# Designing a minibinder against ElaA

The target was ElaA, a bacterial protein. Its binding site combined exposed strand backbone with neighbouring helices and loops.

Target sequence: MQWQSRRFSELSASTLYQLLRLRVDVFVVEQQCAYPELDGKDCHPDARHLLAYNDAGDLLAYARLLPPGLSYAEPSIGRVLVNPAFRQHGTGKALMKQAISLCQQYWPHQAIKIGAQEYLSSFYHALGFVAVSDMYLEDDIPHVDMLLSQQ

Starting binder: QSKREREIFKQYREEMKEAEKEIAELKKIASGLSLEEQDREIDKIADKLHKKYPLLSKAFIKNIGQFLLGGYIRNPF

The 77-residue binder laid its first and third helices against the target and paired a short strand with target R79, V80 and V82. All structures and effects described here were computed predictions and might not match real binding. Each mutant was made from, and compared with, the best design so far, called the template. Only an improved mutant replaced it.

## Q1N, N63Q, F67K and F77H

Binder Q1 touched target D134 and M135, N63 touched Y119, F67 covered Y119, L120 and F123, and F77 met G115 and E138. The four mutations left a weaker predicted binder. Q63 gained hydrogen bonds and H77 reached target H143, but N1 disengaged and K67 lost target F123. Placing a charge on that hydrophobic patch was one plausible cost.

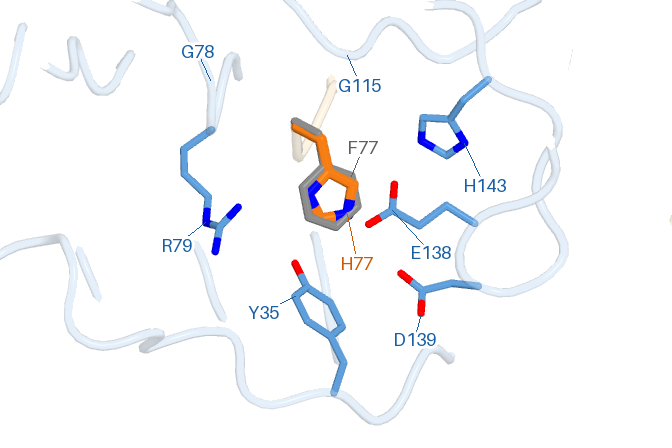
F77H near target G115, E138 and H143, with the old side chain gray, the new one orange and target residues blue. Each close-up shows one of several predicted models, with close polar atoms joined by dashes; the discussion ignores those that don't recur across predictions.

## Q1R

Binder Q1 rested on target D134 and hydrogen-bonded to the M135 backbone. Relative to the template, Q1R seemed to leave modelled complex formation unaffected. Arginine kept only the hydrogen bond, suggesting that the D134 contact mattered little.

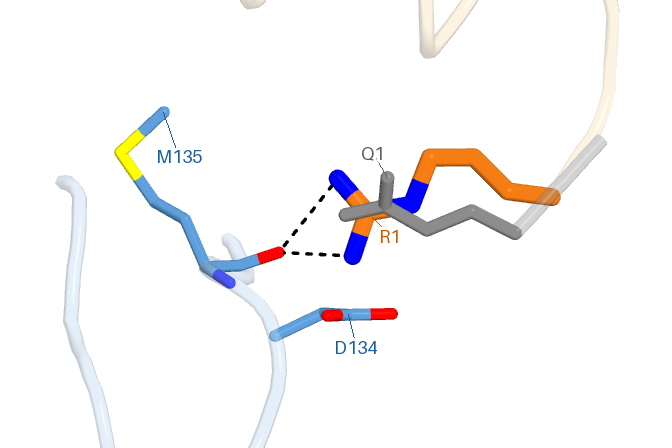
Q1R beside target D134 and M135.

## D39N and N75Y

Binder D39 formed a salt bridge with target R87, while N75 hydrogen-bonded to the target backbone at R79, V80, G115 and Q117. This mutant was a far weaker predicted hit than the template. N39 still bonded to R87, but Y75 lost those backbone bonds and lay against target F27, Y35 and R79. The ring was probably too large for the asparagine's pocket.

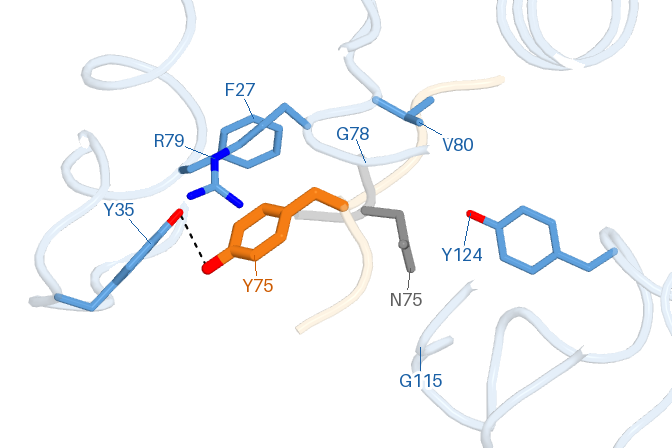
N75Y among target F27, Y35, R79 and V80.

## D39E, F60Y, N75E and P76I

Binder D39 paired with target R87, F60 touched Y119, I141 and P142, N75 bonded to target backbone, and P76 met F27, R79 and Q117. Computed affinity following these mutations turned out lower. E39 and Y60 kept their partners, but E75 lost the bond to target G115, and I76 lost backbone pairing with R79. Glutamate's carboxylate cannot donate hydrogen bonds as an amide does, which may have contributed.

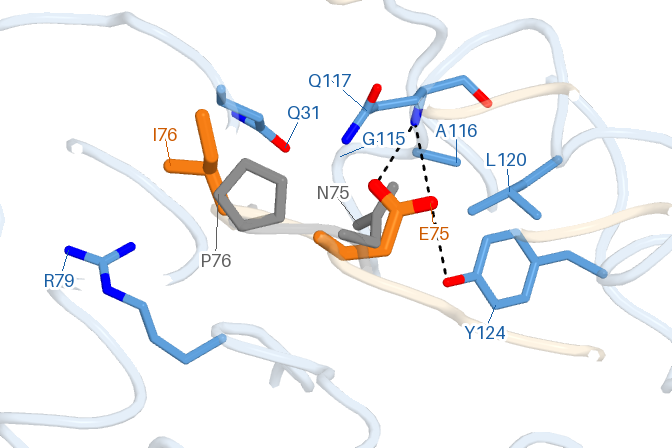
N75E and P76I with target R79, G115, Q117 and Y124.

## Q1A, L35M, D39Y and F67S

Binder Q1 touched target D134 and M135, L35 and D39 met R87, and F67 covered the hydrophobic patch. With these mutations, predicted affinity fell sharply. No reliable bound arrangement emerged, so there were no contacts to interpret. Replacing the F67 ring with a small polar group was one possible cause.

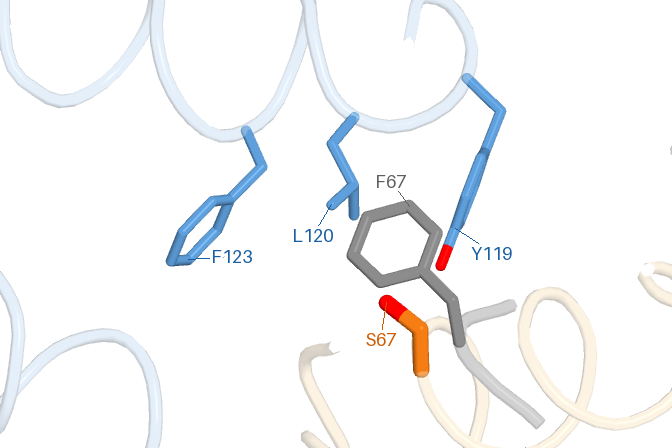
F67S with target Y119, L120 and F123.

## Y12Q

Binder Y12, in the first helix, leaned on target P142. Under Y12Q, predicted binding was essentially unaffected. Glutamine hydrogen-bonded to the target's D140 backbone instead, perhaps offsetting the lost packing.

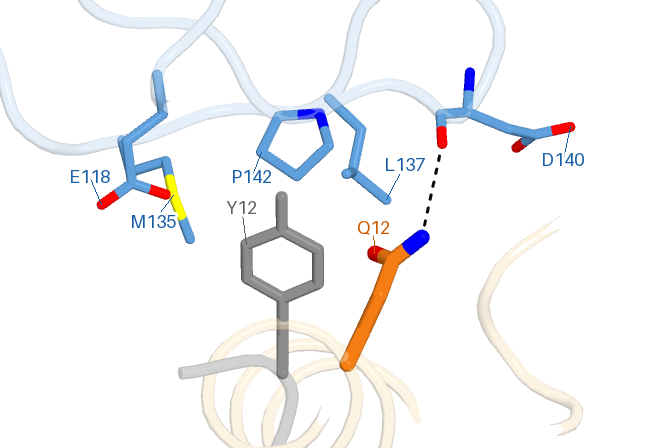
Y12Q near target D140 and P142.

## N63R, G71A, R74Q and N75K

Binder N63 touched target Y119, G71 grazed H89, R74 met V26, E30 and Q31, and N75 filled its pocket. The mutations left a much weaker binder in the prediction. The binder shifted: Q74 took over the pocket, K75 moved toward target F27, Y35 and D139, and binder Y72 lost several contacts. The strand had apparently slipped by a residue, possibly because the pocket preferred an amide to lysine.

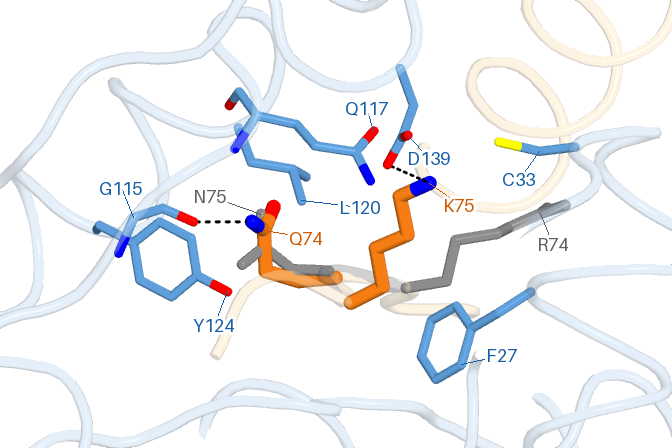
R74Q and N75K among target F27, G115, Q117 and D139.

## P76W

Binder P76 sat against target F27 and Q117, its backbone bonded to R79. Relative to the template, P76W seemed to disfavor modelled complex formation. Tryptophan touched target F27, Y35 and R79 but lost those hydrogen bonds, and binder F77 lost its bond to target G115. The bulky ring probably displaced the binder's tail.

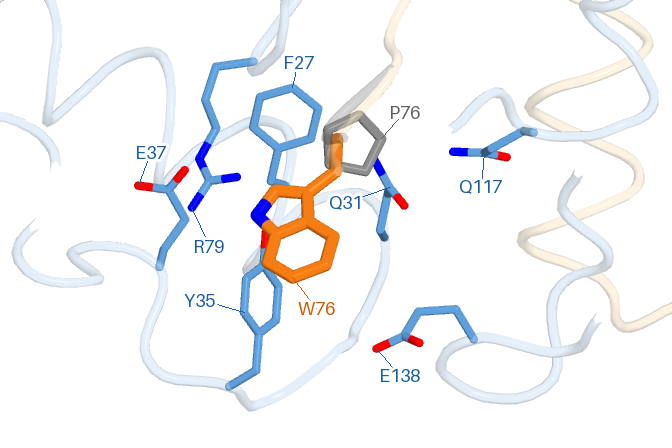
P76W beside target F27, Y35 and R79.

## Q1E, D39T, F67H and R74D

Binder Q1 touched target D134 and M135, F67 covered the hydrophobic patch, and D39 and R74 formed salt bridges with target R87 and E30, respectively. The mutant was predicted to be a weaker hit than the template. E1 disengaged and both bridges vanished, although D74 found new hydrogen bonds. An acid near target E30, or the more polar H67 on the patch, may have hurt.

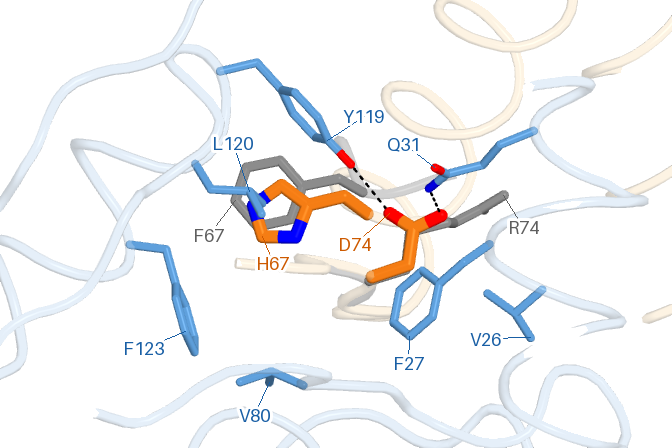
R74D and F67H with target V26, Q31, Y119 and F123.

## F67M

Binder F67, in the third helix, lay across target Y119, L120 and F123. Predicted affinity following F67M turned out about unchanged. Methionine lost F123 but held Y119 and L120, suggesting that a flexible hydrophobic chain could stand in for the ring.

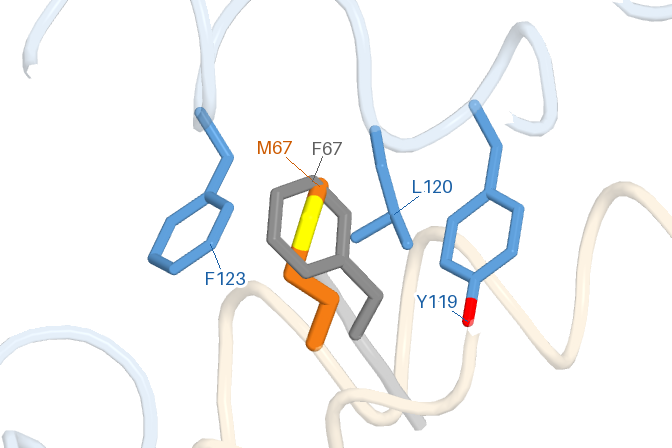
F67M against target Y119, L120 and F123.

## Q1E and F77L

Binder Q1 contacted target D134 and M135, while F77 touched E138 and paired with the G115 backbone. With both mutations, computed affinity stayed roughly where it was. E1 made no lasting contact, and L77 touched target G115, E138 and H143 without the backbone bond. Neither terminal hydrogen bond appeared essential.

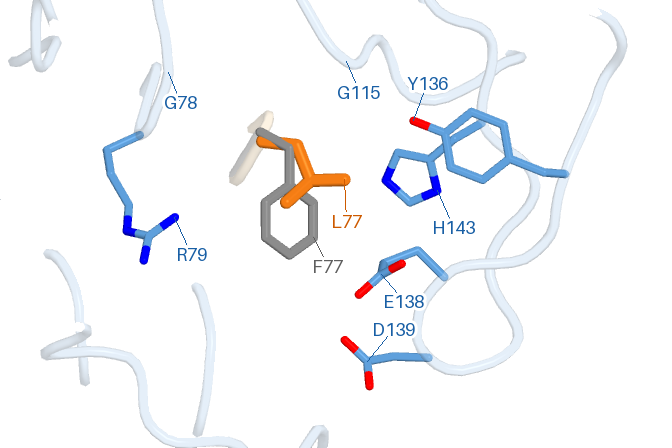
F77L near target G115, E138 and H143.

## L35F

Binder L35, in the second helix, touched only target R87. Under L35F, predicted binding was better, and this mutant became the template. Phenylalanine extended along target R87, Q88 and H89. Its broad, flat ring probably covered that loop more fully than leucine could.

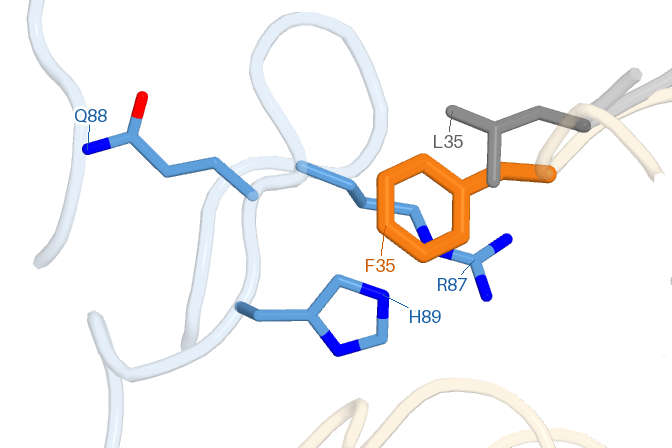
L35F beside target R87, Q88 and H89.

## F9L, D39Q, R74G and P76I

Binder F9 lay on target M135 through L137, D39 paired with R87, R74 met V26, E30 and Q31, and P76 met F27, R79 and Q117. These mutations left a far weaker predicted binder. L9 kept its partners, but Q39 disengaged, G74 made only glancing contact, and I76 moved toward target I114 and Y124. Glycine may have loosened the strand while removing its side-chain packing.

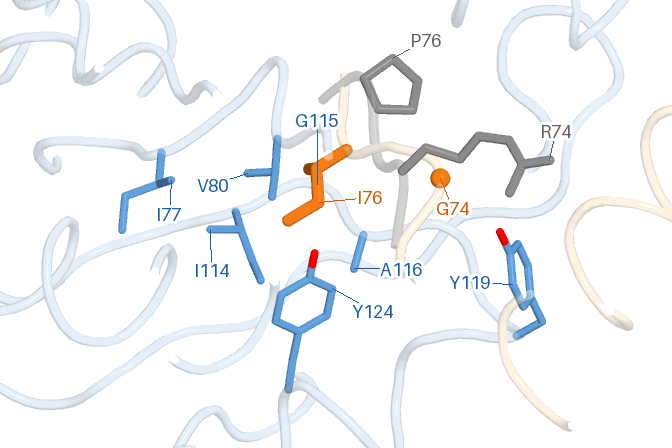
P76I and R74G with target V80, I114 and Y124.

## F9Y, F60L, Q66N and R74Y

Binder F9 touched target M135 through L137, F60 touched Y119, I141 and P142, Q66 brushed R87, and R74 paired with E30. Relative to the template, the mutations seemed to strongly disfavor modelled complex formation. Y9 lost target Y136, L60 kept only P142, N66 grazed E30, and Y74 lost E30 and Q31. Thinner packing in several places was the likely cause.

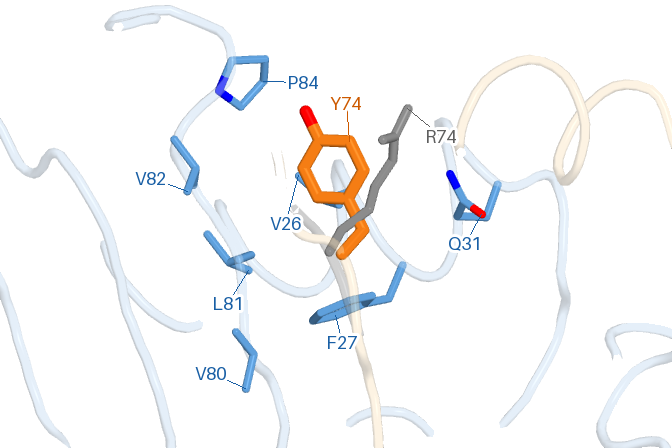
R74Y near target V26, F27 and Q31.

## F60K, L69F, Y72R and R74G

Binder F60 touched target Y119, I141 and P142, L69 grazed H89, Y72 lay on V82, P84 and R87, and R74 paired with E30. This mutant was a much weaker computed hit than the template. R72 took over the salt bridge, but K60 lost target I141 and P142, and G74 offered only backbone bonds. The replacement charge pair apparently could not compensate for lost packing.

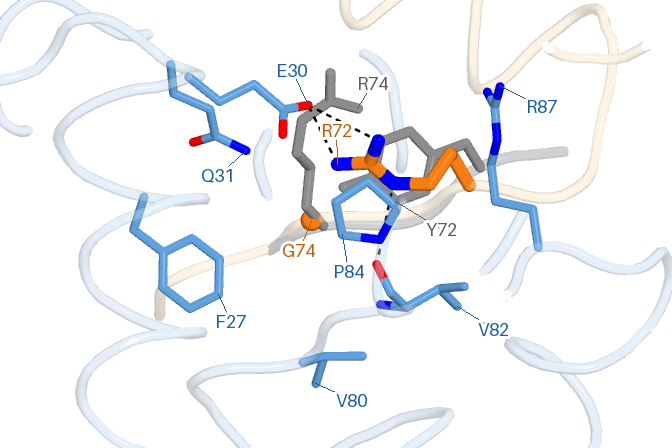
R74G and Y72R among target E30, Q31, V82 and R87.

## N63P and R74M

Binder N63 touched target Y119, while R74 lay on V26 and Q31 and paired with E30. Predicted affinity following these mutations turned out higher, and both joined the template. P63 made only faint contact. M74 gave up the salt bridge but added target F27 and a backbone hydrogen bond to Q117. Methionine plausibly suited the nonpolar V26 and F27, although neither mutation was tested alone.

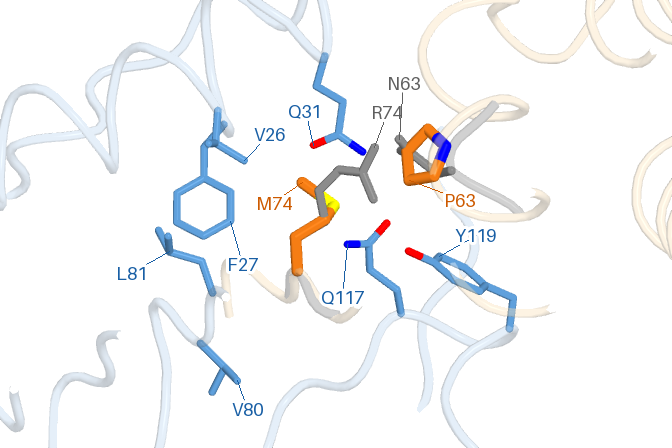
R74M and N63P with target V26, F27, Q31 and Y119.

## Q66H

Binder Q66 only brushed target R87. With Q66H, predicted affinity fell steeply. Histidine found no steady partner, and elsewhere binder D39, G70 and M74 lost bonds to target R87, H89 and Q117, respectively. The contacts at position 66 itself did not explain so large an effect.

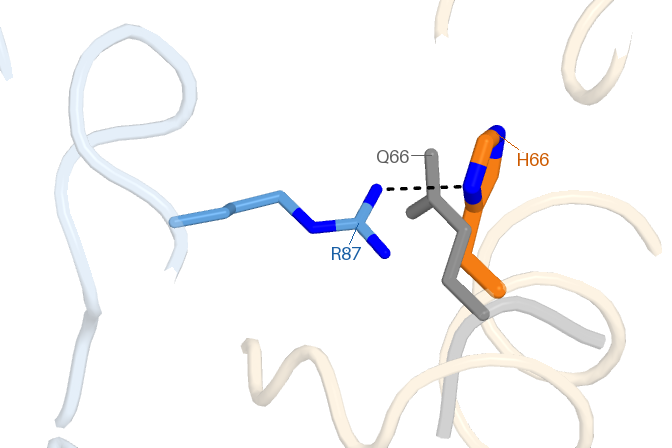
Q66H near target R87.

## I64A and I73M

Binder I64 touched target Y119, while I73 paired with the V82 backbone and touched G92 and F123. Under these mutations, modelled binding was about the same. A64 still reached Y119, and M73 added target V80, L120 and Y124. A gain at one position may have balanced a loss at the other.

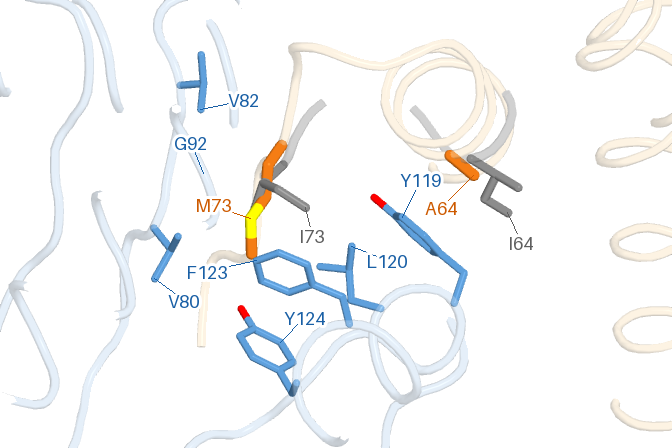
I73M and I64A among target V80, Y119, F123 and Y124.

## E15L, Q66H, G70D and F77K

Binder E15 had no steady partner, Q66 brushed target R87, the G70 backbone bonded to H89, and F77 met G115, E138 and H143. The mutations left a stronger predicted binder, and all were kept. L15 stayed uninvolved, H66 rested on R87, and D70 retained the backbone bond. K77 gained a salt bridge with target E138 and a hydrogen bond to Y136. That charge pairing plausibly helped, though it was not isolated. Q66H had been harmful alone, so its effect apparently depended on the accompanying mutations.

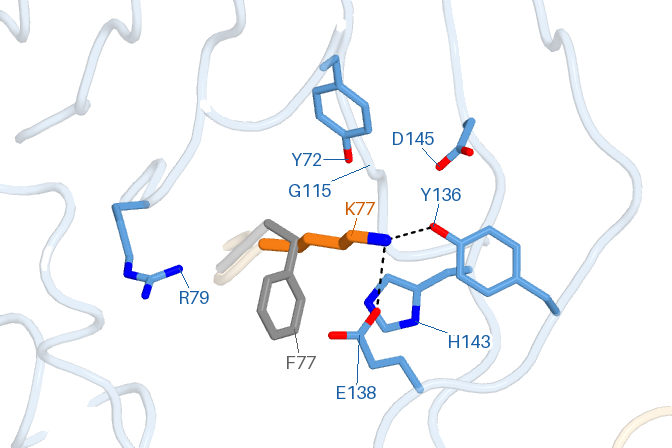
F77K beside target Y136, E138 and H143.

## The final design and what ElaA asked of a binder

The best design carried E15L, L35F, N63P, Q66H, G70D, R74M and F77K. It was predicted to bind far better than the start, with a confidently modelled interface.

Final binder: QSKREREIFKQYRELMKEAEKEIAELKKIASGLSFEEQDREIDKIADKLHKKYPLLSKAFIKPIGHFLLDGYIMNPK

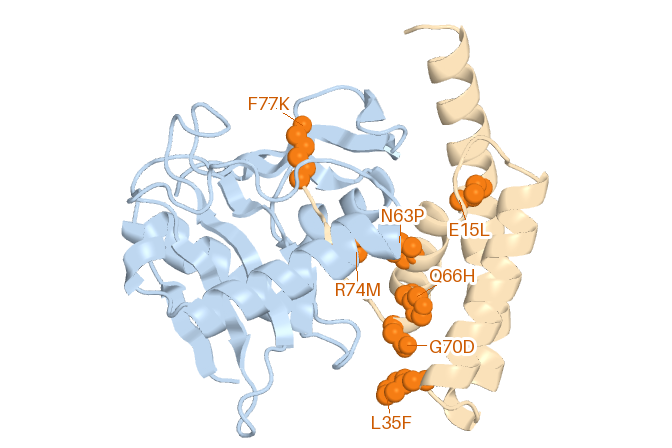
The final complex, with the target pale blue, the binder pale orange and mutated side chains as orange spheres.

The predictions favored a binder strand held in register. Binder I73 and N75 paired with target V82 and V80, the small N75 amide bonded to the target backbone at G115 and Q117, and compact P76 sat against target F27.

Around this strand, they favored hydrophobic cover: phenylalanine at binder position 35 near target R87, F60 against target I141 and P142, and phenylalanine or methionine at 67 on target Y119 and L120. Binder M74 beside target V26 and F27, and K77 beside E138, were favored in combination with other mutations. Binder positions 1 and 12 tolerated the single changes tried.

The predictions disfavored tryptophan at binder position 76 and Q66H alone. With less certainty, because the mutations came in groups, they also disfavored bulky or charged replacements for N75, glycine at 74, polar residues at 67, and loss of the aromatic ring at 60.